Mutating a minibinder against a Streptomyces DUF302 protein

The target is a DUF302 domain-containing protein from Streptomyces, and the starting design is a helical minibinder of 69 residues. All structures and effects described here are computed, and none is measured in an experiment.

Target sequence: MEPEEIAELRTMYVFTSPRGQTWGLTFAGFEARLRERNPDTFIRIDDEGDGPVRGSSMIFGITFDDETLEGFASLEPEGVSILDCNAHMAARAALWLRNNVAPADVPVMFNTDWGIEEGMEPTLIPDATRPRIVAALVQHIEETGGLD

Starting design: RFKLKELTIEELREIFPGDPEFFESLVKVIQSPDKTEEDKEKTWHQVLFQAAVNPEVRKKLAEIVKKKR

Co-folded model of the target and the binder:
């Protein structure tokens, strides 16, 4: 399969802070960043008494190039997932997270549901242009067997 | 493709052997008739996030997925 075809495949992307580090993610702060982008996006935050022990989560929408994607955010463990997302949209999400959510000195890591199912370690989102981020995401997909 | 919702309760137990409190809280939500589908979806995503950050959880999940293929 050609890299351009691989970049169009849709899967779930999961972005996390590096082990031992934190973005300082809060739902209030994350909501504010989402609403700066789109004041009307949907956001649903878990009522803390009803979730799993230690688990608070948010369901949210985020729009790139006229496509609205659904995502989940978690505080413990700290992370943001984007559902049904190709590598082009995932690279835009990664850049947005790096520029608006993660502190300047804390990287964004990624995996996919396919990579997680294969037991792959999280991979650093490179500090690079969007096309180079897309190339890294395509390489990850090639390594997973998700093409099968 | 595999979906986390296809995990059985016994498979979930195998993924979290060192955290029985978290496991029991997951099952309580997943099996509750009083919880919405949104609450259950959020709960399944907590499993995903745990596997994303915890190499032991990820290894167990990958082993189970391999068996199901």
């Amino acid at each position: 399969m050609e890299p351009e075809e691989i970049a169009e495949l849709r899967t779930m992307y999961v972005f996390t802070s590096p082990r031992g580090q934190t973005w300082g993610l809060t739902f209030a702060g994350f909501e504010a960043r989402l609403r700066e982008r789109n004041p009307d996006t949907f956001i649903r935050i878990d009522d803390e008494g009803d979730g799993p022990v230690r688990g608070s989560s948010m369901i949210f929408g985020i729009t790139f190039d006229d496509e609205t994607l659904e995502g989940f955010a978690s505080l413990e463990p700290e992370g943001v997932s984007i559902l049904d997302c190709n590598a082009h949209m995932a690279a835009r999400a990664a850049l947005w997270l790096r520029n608006n959510v993660a502190p300047a000195d804390v990287p964004v890591m990624f995996n996919t549901d396919w990579g997680i199912e294969e037991g792959m370690e999280p991979t650093l989102i490179p500090d690079a242009t969007r096309p180079r981020i897309v190339a890294a995401l395509v390489q990850h997909i090639e390594e997973t067997g998700g093409l099968d | 493709r595999f979906k986390l919702k296809e995990l059985t309760i016994e498979e979930l137990r195998e993924i979290f052997p060192g955290d029985p409190e978290f496991f029991e809280s997951l099952v309580k939500v997943i099996q509750s008739p009083d919880k919405t589908e949104e609450d259950k979806e959020k709960t399944w995503h907590q499993v995903l996030f745990q596997a994303a950050v915890n190499p032991e959880v990820r290894k167990k999940l990958a082993e189970i997925v391999k068996k199901k293929r």

The binder lays its third helix across the target's β-strands, with His45, Leu48 and Phe49 facing a largely nonpolar surface that includes the target's Met12, Val14 and Phe72. Its second helix sits beside the target loop from Pro52 to Arg54, and its fourth follows the acidic stretch from Ile116 to Glu121. Each step mutates the best design so far and is compared with it.

The first step is Phe22→Met/Arg58→Glu/Arg69→Lys, and the modelled interface deteriorates sharply. The binder's Arg58 had lain against the target's Ile116, hydrogen-bonded to the Met120 backbone and formed a salt bridge with Glu121. Glutamate keeps only a contact with Gly119 and brings negative charge to an acidic region. That is the likeliest cause, since Met22 still meets the target's Val53 and Lys69 still pairs with its Glu118.

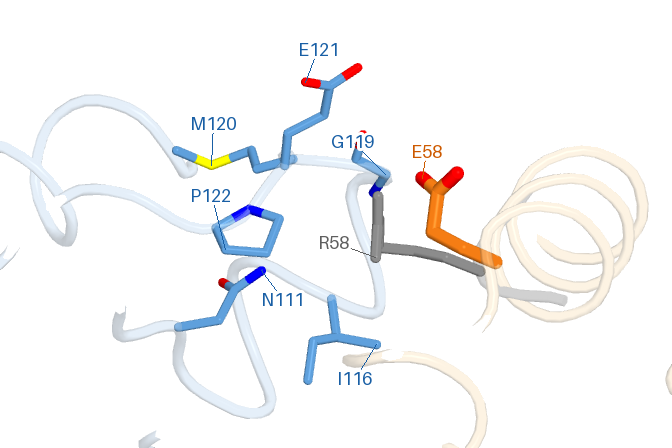
Arg58→Glu near the target's Ile116, Met120 and Glu121, with the old side chain gray, the new one orange and target residues blue. Throughout, dashed lines are the polar contacts of just the one model drawn; the text follows the consensus of the predictions, so the two can differ.

With Lys42→Met/Leu48→Ala/Phe49→Leu, predicted affinity falls. Alanine at 48 hardly reaches the target's Met12, Val14 and Ile116, which leucine had covered. Leucine at 49 keeps the target's Val14, Phe72 and Gly79 but loses the ring's reach to Ser74, Pro77 and Ser81. Shrinking two neighboring side chains probably leaves the center underfilled.

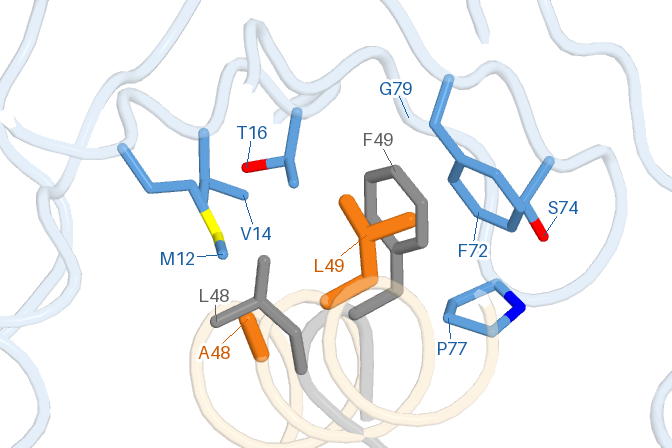
Phe49→Leu and Leu48→Ala with the target's Met12, Val14, Phe72 and Pro77.

Arg1→Met/Val29→Ala/His45→Arg comes out behind in the prediction. Arginine at 45 still touches the target's Phe72 and Leu83, but gives up histidine's contact with Met12 and its hydrogen bond to Ser81. A compact ring may suit this spot better than a long, charged chain. Met1 retains the contact with the target's Trp114, while Ala29 loses a faint one with the Pro52 loop.

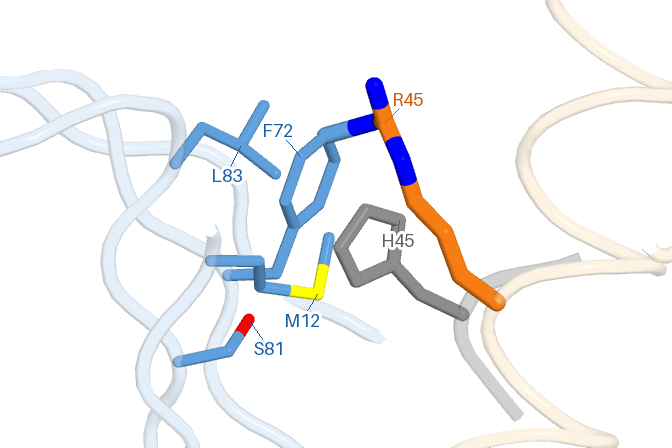
His45→Arg among the target's Met12, Phe72, Ser81 and Leu83.

Next is Arg1→Ile/Asp39→Arg/Gln50→Met, which is inferior by the score. Arg39 turns a like-charge pairing with the target's Asp46 into a salt bridge, and Met50 stays against the target's Pro77. Ile1 loses the target's Trp114, but the contacts offer no clear explanation for the decline.

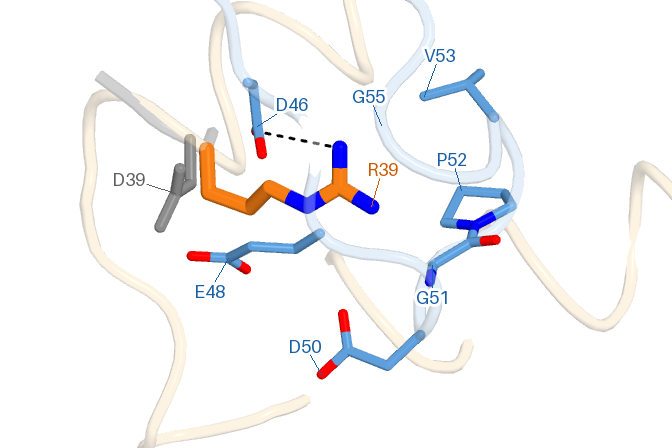
Asp39→Arg near the target's Asp46 and Pro52.

Arg1→Phe/Lys42→Glu/Arg69→Lys leaves the prediction essentially unchanged. Glu42 gains a salt bridge with the target's Arg44 but sits near its Asp46, so attraction and repulsion may cancel. Phe1 finds the target's Met12 and Asp113, while Lys69 lets go of its Glu118. The mutations are not kept.

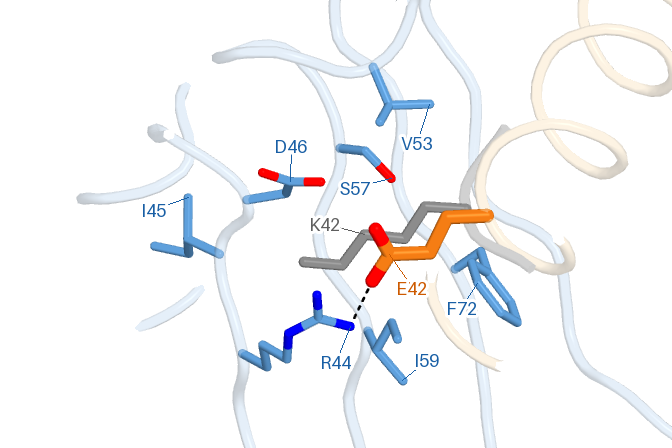
Lys42→Glu with the target's Arg44, Asp46, Ile59 and Phe72.

The predicted effect of Arg1→Ala/Asp19→Ala/Phe49→Thr is negative. Phenylalanine at 49 had spanned the target's Val14, Phe72 and the segment from Pro77 to Ser81, whereas the short threonine reaches only Pro77. Ala19 also forfeits the salt bridge to the target's Arg54, and Ala1 the contact with Trp114, so the cost may be shared.

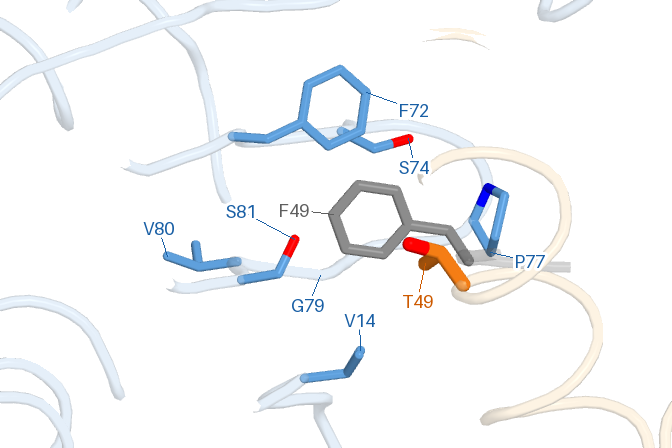
Phe49→Thr facing the target's Val14, Phe72, Pro77 and Ser81.

Predicted affinity falls with Phe22→Leu/Thr43→Ser/Arg58→Leu. Leucine at 58 preserves the contacts with the target's Ile116, Gly119 and Glu121, but can form neither the salt bridge nor the backbone hydrogen bond. This suggests that arginine's charged tip matters as well as its long stem. The smaller Leu22 and Ser43 also withdraw from the target's Pro52 loop.

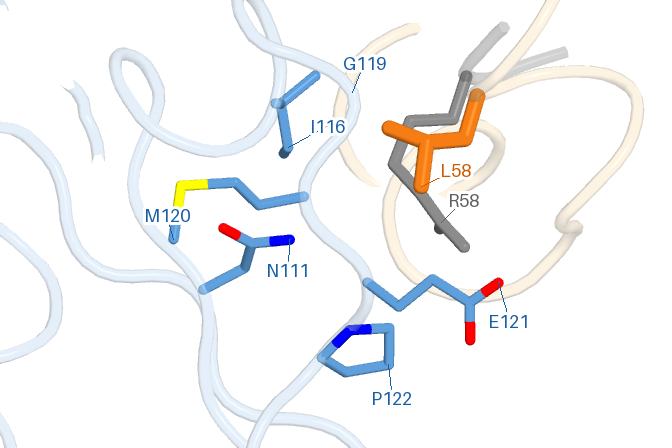
Arg58→Leu beside the target's Ile116, Gly119, Met120 and Glu121.

His45→Trp/Ala52→Trp comes out far behind in the prediction. The binder's Ala52 had only grazed the target, while tryptophan presses against its Val14, Phe15, Thr16, Phe110 and Asn111. Meanwhile Trp45 loses the hydrogen bond to the target's Ser81, and the binder's Gln46 loses its bond to Ser74. Two bulky rings plausibly keep the helix from seating properly, despite the added contact.

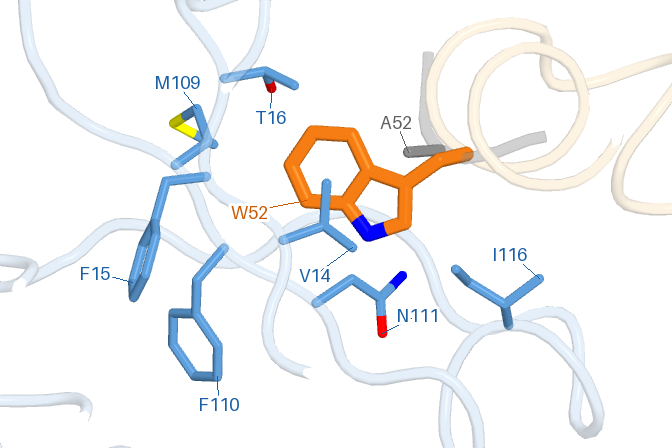
Ala52→Trp against the target's Val14, Phe15, Thr16, Phe110 and Asn111.

With Arg1→Ser/Phe49→His/Ala62→Ser, the modelled interface improves, and this becomes the best design so far. His49 covers less surface than phenylalanine, but keeps a ring against the target's Phe72 and adds a hydrogen bond to the Pro77 backbone. Where Ala62 simply touched the target's Glu118, serine bonds to the backbone of Glu117 and Gly119, and the binder's Lys66 now bonds to that of Glu118. Ser1 makes little contact. Satisfying these backbone groups probably helps, though no single mutation can be credited.

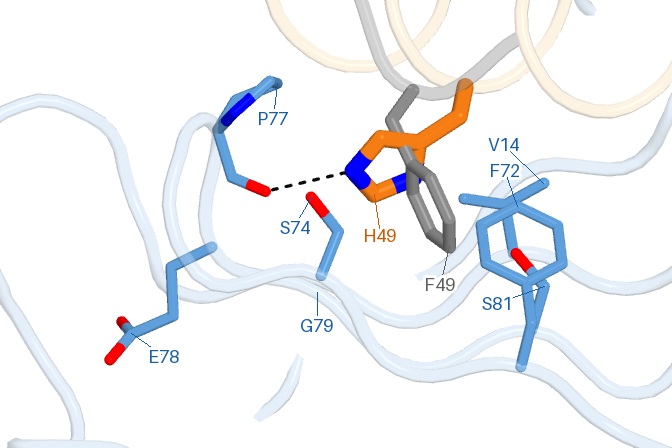
Phe49→His with the target's Phe72, Ser74, Pro77 and Gly79.

On this new background, Phe2→Leu/Phe22→Leu/Ala51→Val is markedly inferior by the score. Leu22 holds the target's Val53 but loses Pro52, and position 2 remains marginal. Val51 now rests on the target's Ile116, while the binder's Arg58 loses both that residue and its bond to the Met120 backbone. The larger valine may be crowding the arginine out.

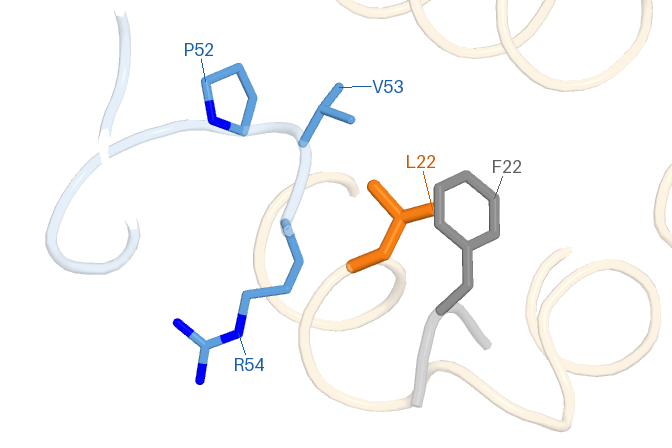
Phe22→Leu beside the target's Pro52, Val53 and Arg54.

Leu48→Met/His49→Phe/Ser62→Leu sends predicted affinity steeply down. Met48 touches the same target residues as leucine. Phe49 regains its broad footprint but cannot hydrogen-bond to the target's Pro77, and Leu62 trades serine's backbone bonds for a contact with Glu118. The binder's Lys66 loses its backbone bond too. This supports the idea that the polar bonds matter, without separating position 49 from 62.

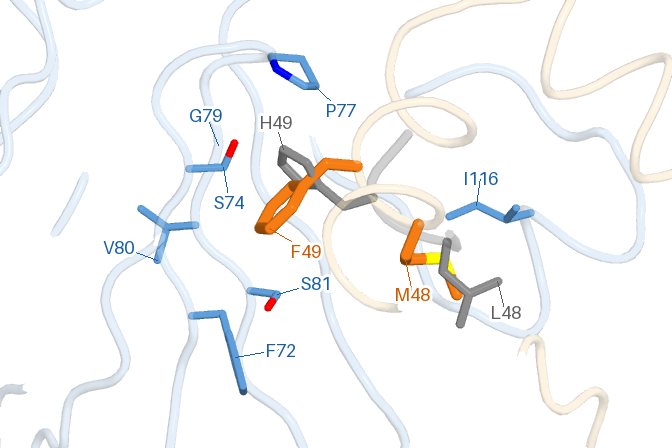
His49→Phe and Leu48→Met with the target's Phe72, Pro77, Ser81 and Ile116.

Lys35→Leu/Gln50→Leu finishes about level in the prediction and is not carried forward. The binder's position 35 hardly meets the target with either residue. Leu50 leans on the target's Pro77 just as glutamine did, so a more hydrophobic side chain seems to add little here.

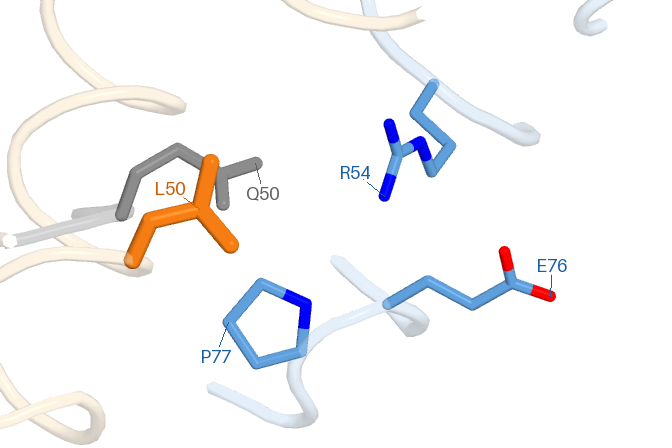
Gln50→Leu next to the target's Glu76 and Pro77.

Lys40→His/Gln46→Lys comes out ahead in the prediction and becomes the best design so far. Lys46 gives up the target's Pro52 but keeps its stem against Val53 and Phe72, and adds hydrogen bonds to the backbone of Arg54 and Gly55. A lysine's amino group is well suited to exposed loop carbonyls. Position 40 makes no lasting contact before or after, so Lys46 is the likelier source of the gain.

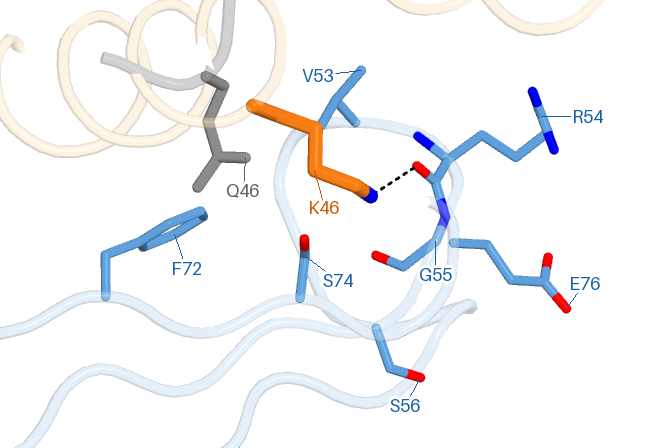
Gln46→Lys with the target's Val53, Arg54, Gly55 and Phe72.

The modelled interface deteriorates with His45→Lys/Leu61→Tyr. Lys45 bonds to the backbone of the target's Leu83 but leaves Phe72, which the histidine ring had touched. Tyr61 adds contacts with the target's Ile116 and Glu117, while the binder's Asp19 loses its salt bridge to Arg54. The new contacts apparently do not offset the losses.

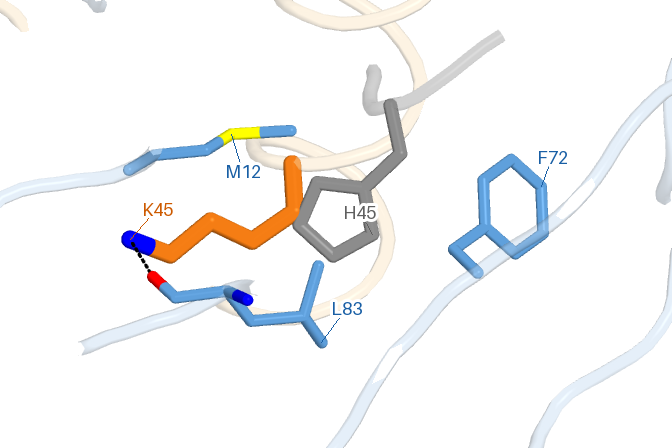
His45→Lys among the target's Met12, Phe72 and Leu83.

For His45→Leu/Leu48→Phe/Ser62→Lys, the predicted effect is negative. Leu45 loses the target's Met12, although Phe48 keeps leucine's partners and adds Asp113. Lys62 lies along the target's Glu117 to Gly119 without serine's hydrogen bonds. The binder's His49 and Lys66 also lose bonds, to Ser74 and the Glu118 backbone respectively, so a weakened polar network is a plausible cause.

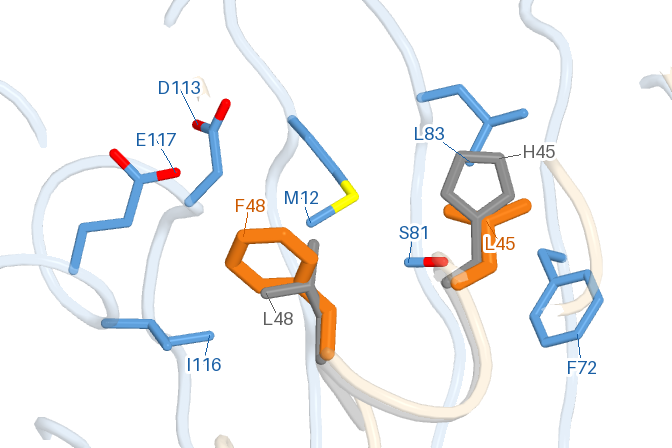
Leu48→Phe and His45→Leu with the target's Met12, Phe72, Leu83 and Ile116.

Asp19→His/Leu48→Gln/Ser62→Lys is inferior by the score. His19 drops the salt bridge to the target's Arg54, and the polar Gln48 keeps Met12 but loses Ile116. Lys62 bonds to the target's Glu118 backbone in place of serine's bonds to Glu117 and Gly119. Any of these could contribute.

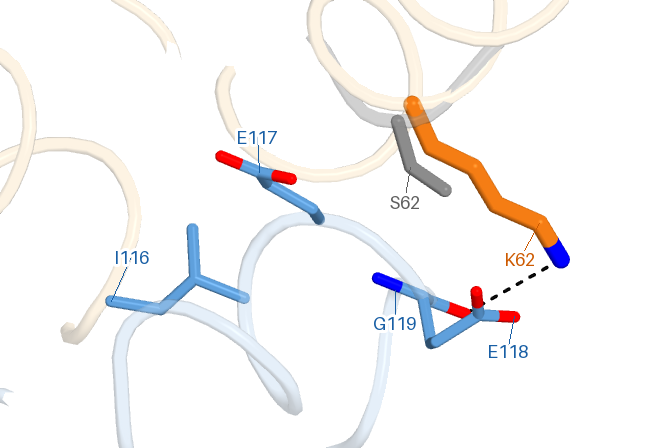
Ser62→Lys beside the target's Glu117, Glu118 and Gly119.

The best design overall carries Arg1→Ser/Lys40→His/Gln46→Lys/Phe49→His/Ala62→Ser. It comes out far ahead of the start in the prediction, and its interface is modelled with confidence.

Final design: SFKLKELTIEELREIFPGDPEFFESLVKVIQSPDKTEEDHEKTWHKVLHQAAVNPEVRKKLSEIVKKKR

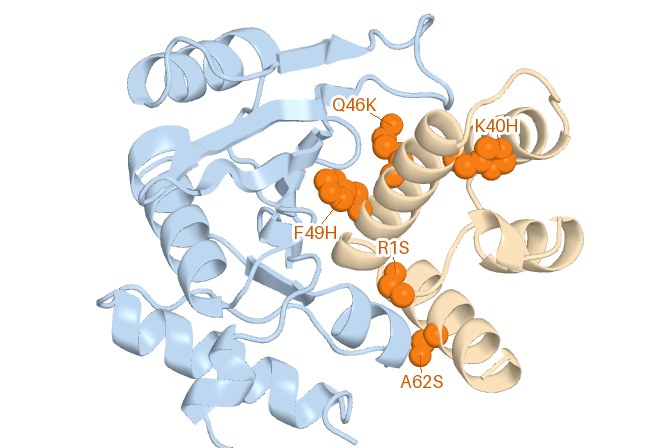
The final complex, with the target pale blue, the binder pale orange and the side chains that differ from the start as orange spheres.

Against this target, the predictions favor a snug third helix with hydrogen bonds around its nonpolar contacts. At binder position 45, they favor histidine against the target's Met12, Phe72 and Leu83, and at 48, leucine between Met12 and Ile116. Position 49 seems to want a ring, preferably histidine, which in the final model covers the target's Val14 and Phe72 while bonding to Ser74 and Ser81.

On either side, the predictions favor donors that reach the target's backbone: Lys46 for Arg54 and Gly55, Arg58 for Met120, and a small Ser62 for Glu117 and Gly119. Arg58 and Lys66 also complement the target's acidic stretch, while Asp19 and Phe22 hold its Val53–Arg54 loop.

The predictions argue against shrinking binder residues 48 and 49, adding bulk at 51, 52 or 62, replacing His45, or removing the positive charge at 58. Because the mutations came in groups, these preferences are inferences, but added contact alone does not reliably raise predicted affinity.